# Mutating a nanobody against an LpdD-like protein

The target is a bacterial LpdD-like chaperone-like domain-containing protein.

Target sequence: MKRFPIKISKGRFKIEGLVQEIGQDILVSIWGGTHPHIGAVGIAIPRPSLRNPKKWSATSSNFTFVGHKEDTLVKNISEKLAAQLKRNVVVTAGVHWDGMTSREIKTIRNLAQKISDQILKKILLPHR

Starting nanobody, numbered sequentially like the target: QVKLQESGGGLVQPGGSLRLSCASSVPISIIDIMGWYRQAPGKQRELVAGISDEDITKYADSVKGRFTISRDDAKNTVFLQMNSLTTEDTAVYYCNAQFEKDGENFSYWGQGTQVTVSS

Folding the sequences together gives this model.
């Protein structure tokens, strides 16, 4: 079983996570902010794209705990990873900072995109 | 392994245009620098244009103002728009991907696509 930590930050926003390869499946946990928690779970499976069968896409489902809003985050990360890795992916995320502005919310979304790329770089690109 | 596939080359008259495409087997958002190089017969391979993951571009002096590099992350593809072509642009054009991982530098090449500018 392979596992590796991930970490990304910008300003006061630090997001940490753990990636675990469990056979063919990928489990990702992501957390950040003043009170680490799990706000949502996203589950994605890879599938050939309906418009172009030579390209891959993903089908996802997600669950958000009452009072939490990480559904878009787990959806986007799980779908991107499943499509690019061609593997089943489960993502949990819990990120919260008090007093976030609209600009800061966009910053968190951009960090989530960078986390996905960090994971993809670690798994997909060659190493020695 | 990173696999790169060029397309869009061909025969064109001087003053014409071509658009080259380079499709990547991995997301180009995780590649540090994508670039186009060319090699004319009897000459060394030279950089034509490069683009970083932050959309910073660089061009050879001989192509500035005529060529434009661009990327489309959704298509995993890098493009080279070549305008005002001259016979001096005749070469095999290669796509290149470069990245750093775990302290080491990696470079991958496509097979090349022929561009011929002739009357």
């Amino acid at each position: 079983m392979k596992r590796f930590p991930i970490k990304i930050s910008k300003g006061r926003f630090k997001i940490e996570g753990l990636v675990q390869e469990i056979g063919q499946d990928i489990l990702v946990s992501i957390w950040g902010g003043t009170h680490p928690h799990i706000g949502a779970v996203g589950i994605a499976i890879p599938r050939p794209s309906l418009r172009n069968p030579k390209k891959w896409s993903a089908t996802s489902s997600n669950f958000t705990f009452v009072g939490h809003k990480e559904d878009t985050l787990v959806k986007n990360i799980s779908e991107k990873l499943a499509a690019q890795l061609k593997r089943n992916v489960v993502v949990t995320a819990g990120v919260h900072w008090d007093g976030m502005t609209s600009r800061e919310i966009k910053t968190i979304r951009n960090l989530a995109q960078k986390i996905s790329d960090q994971i993809l770089k670690k798994i997909l690109l060659p190493h020695r | 392994q990173v696999k790169l596939q060029e397309s869009g080359g061909g025969l064109v008259q001087p003053g014409g245009s071509l658009r080259l495409s380079c499709a990547s087997s991995v997301p180009i958002s995780i590649i540090d620098i994508m670039g186009w190089y060319r090699q004319a017969p009897g000459k060394q391979r030279e950089l034509v244009a490069g683009i970083s993951d932050e959309d910073i571009t660089k061009y050879a002096d001989s192509v500035k103002g005529r060529f434009t590099i661009s990327r489309d992350d959704a298509k995993n593809t890098v493009f080279l728009q070549m305008n005002s072509l001259t016979t001096e642009d005749t070469a095999v054009y290669y796509c290149n991907a470069q990245f750093e991982k775990d302290g080491e530098n990696f470079s991958y090449w496509g097979q090349g696509t022929q561009v011929t500018v002739s009357s």

All structures and binding effects here are computed, not measured.

## E100K and K101F

Problem: Would swapping the starting design, our incumbent, for the E100K/K101F variant improve predicted binding?

Solution: No, a setback. In CDR3, Glu100's backbone hydrogen-bonds to target Lys121, and Lys101 bonds to the backbone of target Lys122 and Leu125. Phenylalanine cannot copy those side-chain bonds, but the variant's pose is too uncertain to establish a cause.

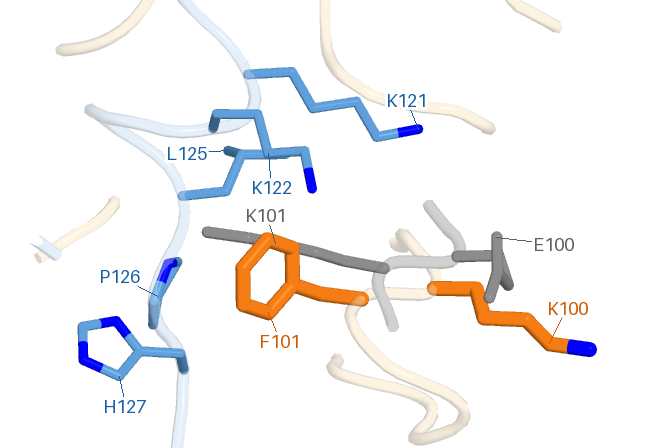
E100K and K101F near target Lys121, Lys122 and Leu125, with old side chains gray, new ones orange and target residues blue. These views use one predicted model apiece and draw its polar contacts as dashes; a bond that most other predictions lack is treated as absent in the text.

## F99M and E104Q

Problem: Are F99M and E104Q expected to increase affinity?

Solution: No, a large decrease is expected. CDR3's Phe99 rests on target Leu125 and Pro126, while Glu104 forms a salt bridge with target Arg128. The variant gives up a ring and a charge, and finds no reliable pose.

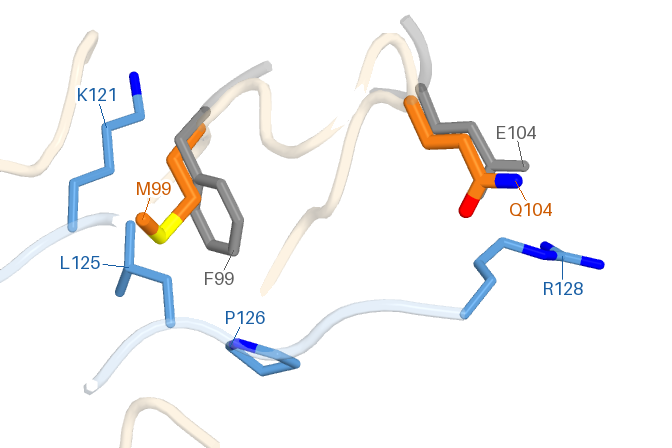
F99M and E104Q overlaid on the earlier pose, near target Leu125, Pro126 and Arg128.

## V26R and E104L

Problem: Is predicted binding preserved with V26R and E104L?

Solution: No, it is greatly reduced. Arginine puts a charge where CDR1's Val26 touches the target's hydrophobic Leu125, and leucine cannot form a salt bridge with target Arg128. Either could hurt, and the pose is unresolved.

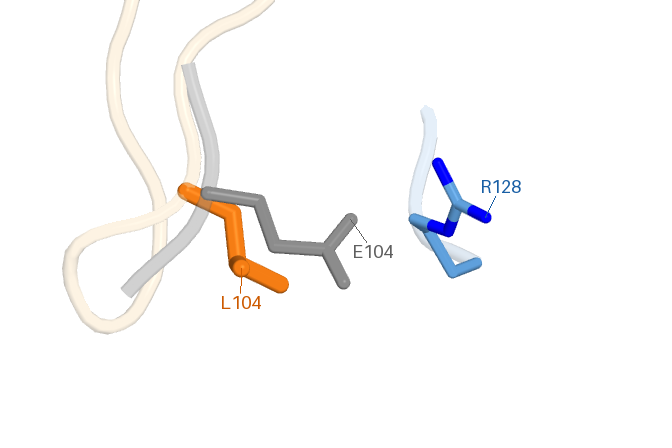
E104L overlaid on the earlier pose, beside target Arg128.

## S29H, F99Y and D102Y

Problem: Does the S29H/F99Y/D102Y variant bind more tightly in the model?

Solution: No, less tightly. The incumbent's Ser29, in CDR1, hydrogen-bonds to target Asp117, Phe99 lies against target Leu125 and Pro126, and CDR3's Asp102 grazes target Lys122. All three side chains grow, but no dependable pose shows which matters.

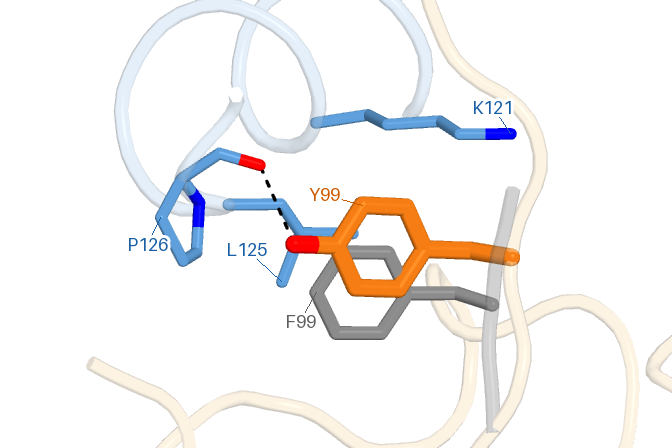
F99Y near target Lys121, Leu125 and Pro126.

## F99Y, K101L and F106Y

Problem: Any predicted benefit from F99Y, K101L and F106Y?

Solution: Yes, and this variant becomes the incumbent. Tyr99 keeps phenylalanine's packing and adds a hydrogen bond to target Pro126's backbone. Tyr106, also in CDR3, trades packing on target Arg128 for packing on His127 and a bond to Arg128's backbone. Leu101 loses lysine's hydrogen bonds but nestles against target Lys121, Lys122 and His127. Tyrosine's hydroxyl plausibly suits the exposed backbone of the target's tail, though the three mutations share the credit.

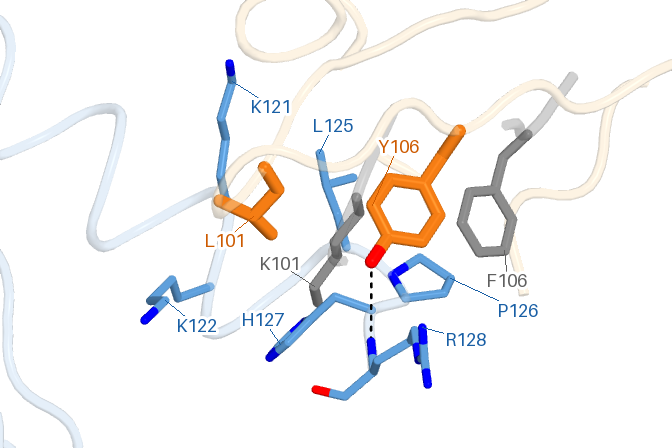
K101L and F106Y near target Lys121, Lys122, His127 and Arg128.

## D32N and Y99F

Problem: Is the nanobody predicted to improve with D32N and Y99F?

Solution: It appears not; binding worsens sharply. In CDR1, Asp32's salt bridge with target Lys121 becomes a neutral hydrogen bond. Phe99 still packs but cannot bond to target Pro126's backbone, and the nanobody's Val2 and Ile31 lose their contacts with the tail.

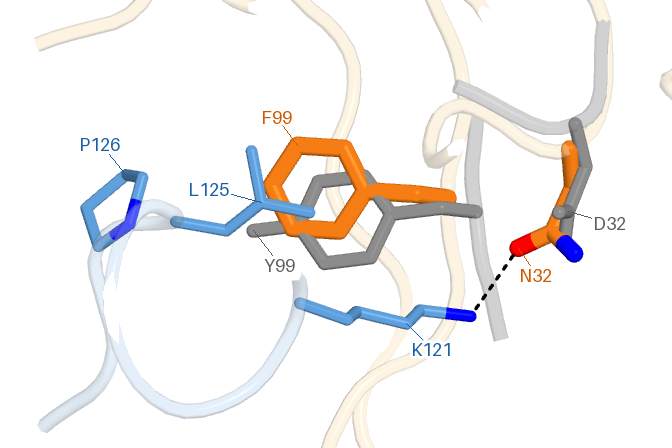
D32N and Y99F near target Lys121, Leu125 and Pro126.

## D32E and Y108A

Problem: Would replacing the incumbent with the D32E/Y108A variant improve predicted binding?

Solution: No, a step back. Glu32 keeps the charge yet makes no lasting contact with target Lys121, suggesting that length matters too. In CDR3, Ala108 lacks the ring that covered target Pro126, and Tyr99's hydrogen bond also disappears.

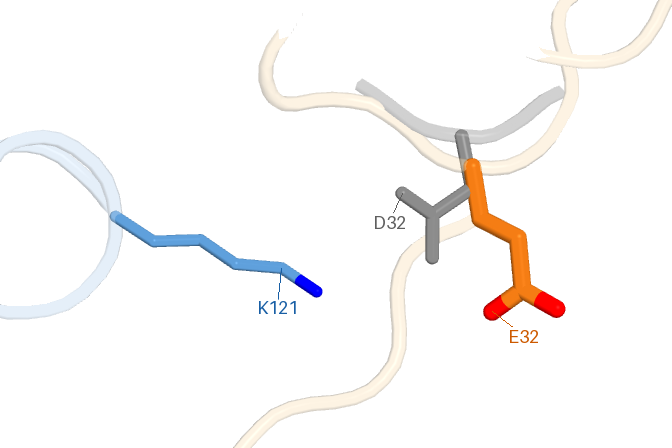
D32E beside target Lys121.

## Y106F and Y108I

Problem: Are Y106F and Y108I expected to raise affinity?

Solution: No, little change is expected, so the incumbent stays. Phe106 retains target His127 but loses the bond to Arg128, and Ile108 only brushes target Pro126. New packing by the nanobody's Val26, Pro27 and Tyr99 may compensate.

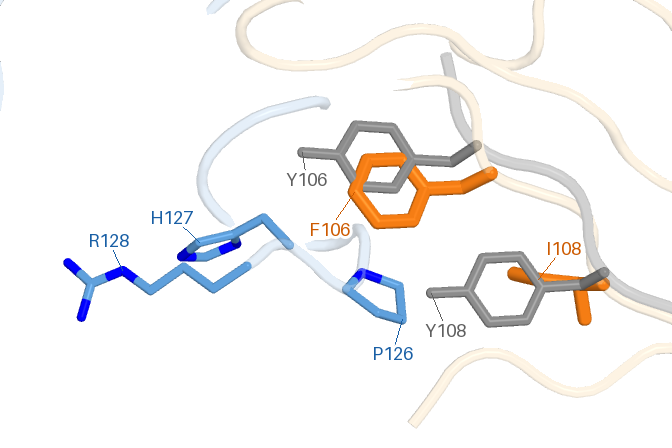
Y106F and Y108I near target Pro126, His127 and Arg128.

## Y99D and Y106R

Problem: Does modelled binding survive Y99D and Y106R?

Solution: No, it falls steeply, with no trustworthy pose. Both rings that packed along the target's tail give way to charges. Aspartate probably suits target Leu125 and Pro126 poorly, and arginine may be repelled by target Arg128.

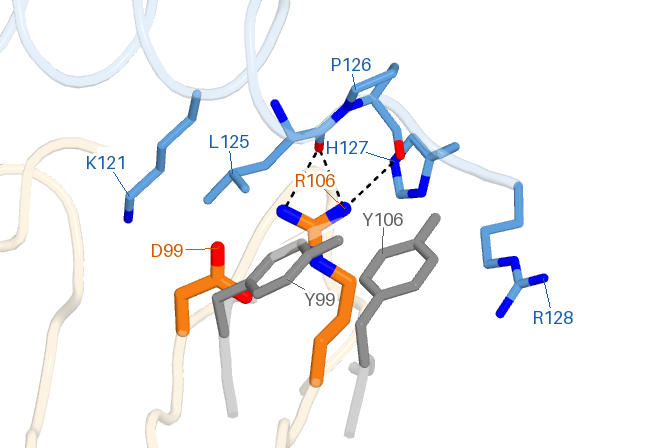
Y99D and Y106R near target Leu125, Pro126, His127 and Arg128.

## I31F, Y99D and Y108F

Problem: Is the I31F/Y99D/Y108F variant predicted to bind more tightly?

Solution: No, far less tightly. CDR1's Ile31 and both tyrosines normally surround target Leu125 and Pro126. The pose is again uncertain, and the recurring Asp99 is a suspect, though it is never tested alone.

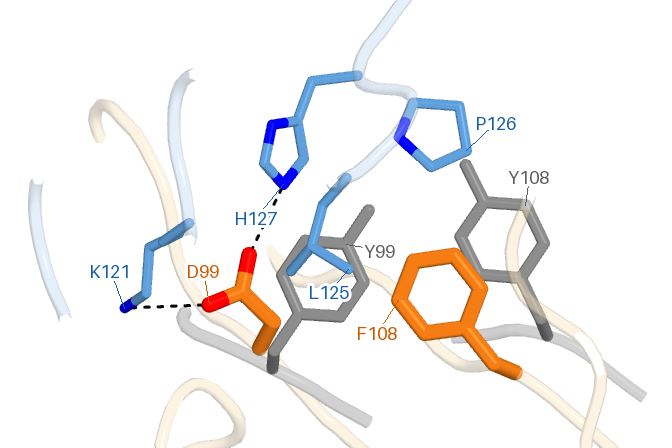
Y99D and Y108F near target Leu125 and Pro126.

## Y99F and Y106N

Problem: Any computed benefit from Y99F and Y106N?

Solution: None; the pair is a liability. Phe99 keeps its packing, and Asn106 shifts from target His127 to Arg128, but neither hydrogen-bonds to the tail's backbone. A new bond from Asp102 to target His127 apparently cannot make up the difference.

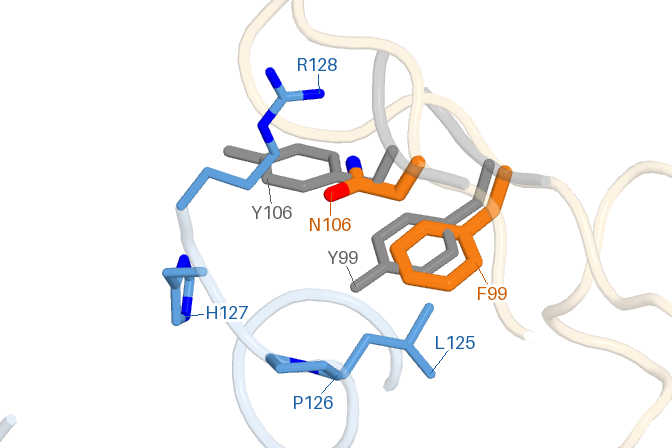
Y99F and Y106N near target Leu125, Pro126, His127 and Arg128.

## Y99K and Y108F

Problem: Do Y99K and Y108F improve the nanobody in the model?

Solution: It appears not; binding worsens and the pose changes. Lys99 leaves the tail, bonding to target Gln84 and touching Leu124, while Phe108 moves from target Pro126 to Leu125. Tyr99's ring may help hold the incumbent's orientation.

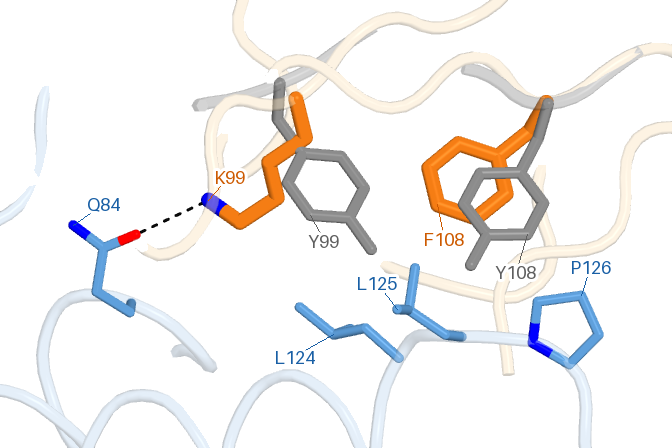
Y99K and Y108F near target Gln84, Leu124, Leu125 and Pro126, with the old binder overlaid on the new pose.

## V26T, I30T and D102G

Problem: Would switching to the V26T/I30T/D102G variant improve predicted binding?

Solution: No, a major setback. CDR1's Ile30 spans target Leu120, Lys121, Leu124 and Leu125, whereas the smaller, polar Thr30 reaches only Leu125. Thr26 still touches that leucine, but Gly102 forfeits the incumbent's salt bridge with target Lys122. Lost hydrophobic coverage is a likely contributor.

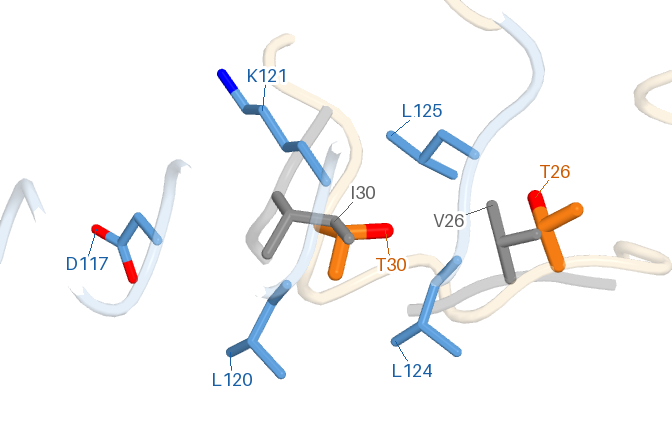
V26T and I30T near target Leu120, Lys121, Leu124 and Leu125.

## V26L and D102Y

Problem: Are V26L and D102Y expected to increase affinity?

Solution: Yes, an increase is expected, making this the incumbent. The longer Leu26 reaches target Pro126 as well as Leu125. Tyr102 exchanges the salt bridge for packing on target Lys122, whose long carbon chain can accommodate a ring. D102Y appeared in a weaker variant earlier, so its companions seem to matter.

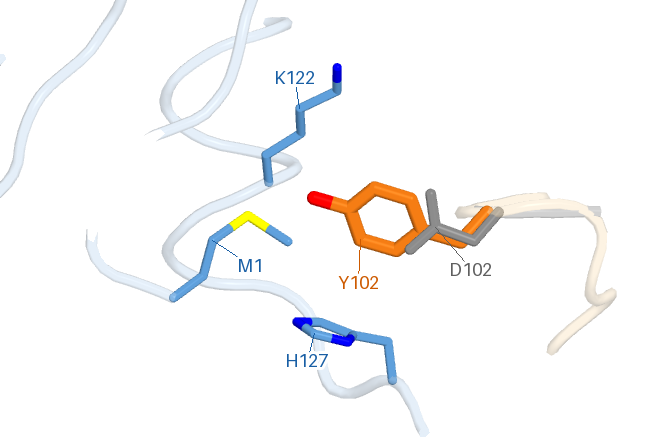
D102Y near target Met1, Lys122 and His127, with the old binder overlaid on the new pose.

## P27L and I30F

Problem: Is predicted binding maintained with P27L and I30F?

Solution: No, it drops heavily, and no convincing pose emerges. CDR1's Pro27 and Ile30 both contact target Leu124 in the incumbent. Removing proline may loosen the loop, or phenylalanine may be too bulky against the target's helix.

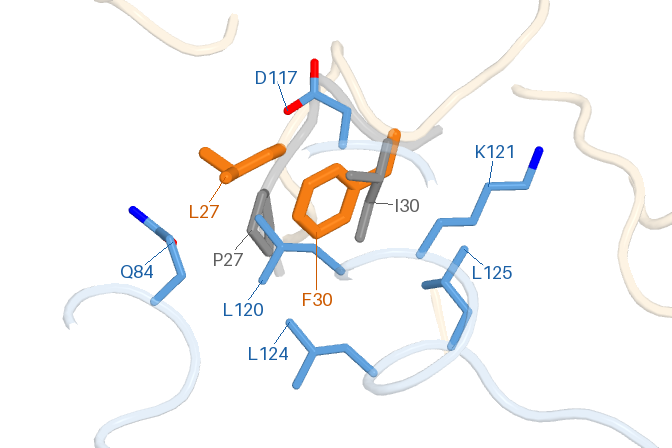
P27L and I30F near target Leu120, Lys121, Leu124 and Leu125.

## S29F and I33T

Problem: Does the S29F/I33T variant bind more tightly in the model?

Solution: Yes, more tightly, so both mutations are kept. Ser29 no longer has a stable contact in the incumbent, whereas Phe29 packs against the target's helical Gln84 and Leu124. CDR1 position 33 has no steady contact either way, making the ring the likelier cause, though it is not isolated.

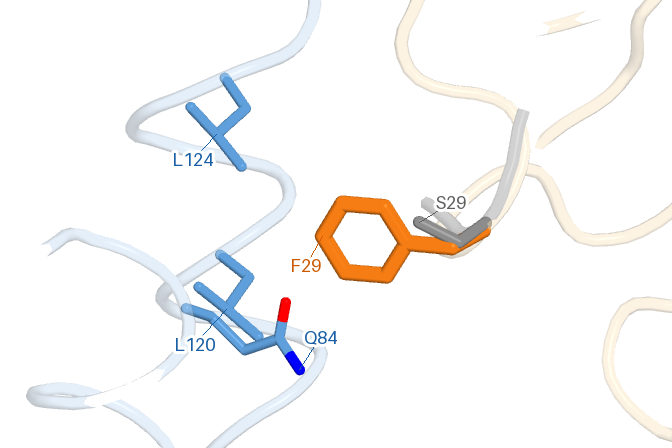
S29F near target Gln84, Leu120 and Leu124, with the old binder overlaid on the new pose.

## D32S and E104D

Problem: Any predicted gain from D32S and E104D?

Solution: None; they are a handicap. Ser32 hardly reaches target Lys121, and Asp104, still acidic but shorter than glutamate, loses target Arg128. Both salt bridges are gone.

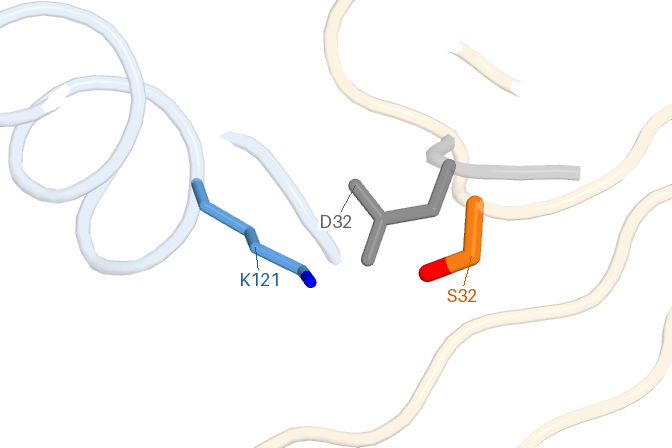
D32S beside target Lys121.

## Y102R and Y106F

Problem: Is the nanobody predicted to improve with Y102R and Y106F?

Solution: It appears not; binding worsens greatly. The incumbent's Tyr102 packs on target Gln118 and Lys122 and hydrogen-bonds to Pro5's backbone. Arg102 turns instead to target Met1 and His127. Phe106 loses its bond to target Arg128, and Phe29 slips off target Leu124. Y106F was tolerated in an earlier variant, so arginine beside the target's lysines is the likelier problem.

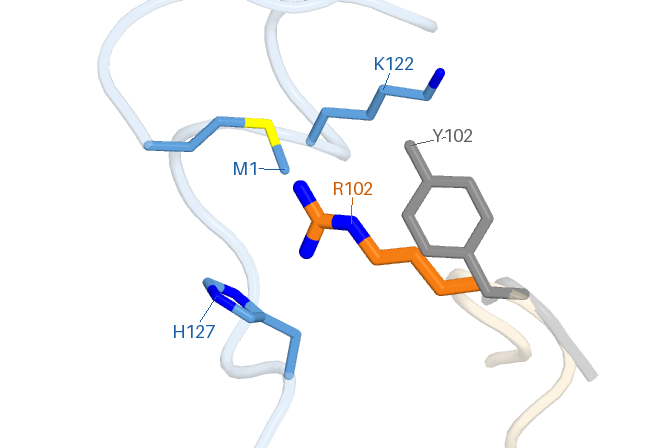
Y102R near target Met1, Lys122 and His127, with the old binder overlaid on the new pose.

## What the predictions favor

The best design carries V26L, S29F, I33T, F99Y, K101L, D102Y and F106Y. It is predicted to bind far better than the start, with a confidently modelled interface.

Final sequence: QVKLQESGGGLVQPGGSLRLSCASSLPIFIIDTMGWYRQAPGKQRELVAGISDEDITKYADSVKGRFTISRDDAKNTVFLQMNSLTTEDTAVYYCNAQYELYGENYSYWGQGTQVTVSS

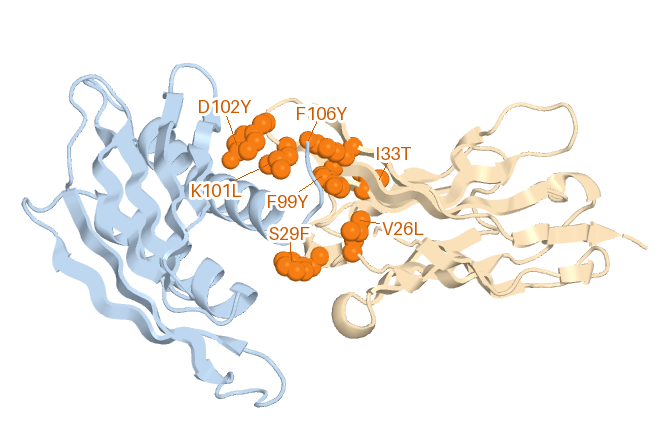
The final complex, with the target pale blue, the binder pale orange and the mutated side chains as orange spheres.

The predictions favor hydrophobic coverage of the target's last helix and tail, especially Leu124, Leu125 and Pro126. In CDR1, that means Leu26, Pro27, Phe29, Ile30 and Ile31. In CDR3, Leu101 and Tyr108 add packing, while tyrosines at 99, 102 and 106 both pack and hydrogen-bond to the target's backbone. The bond from 106 appears the most dispensable.

Acids of the right length also seem to matter: Asp32 for target Lys121 and Glu104 for target Arg128. The models argue against neutralizing or resizing these, charging position 99, replacing Ile30 with something polar or bulky, and adding arginine near this positively charged surface. Because mutations always come in groups, each preference remains an inference.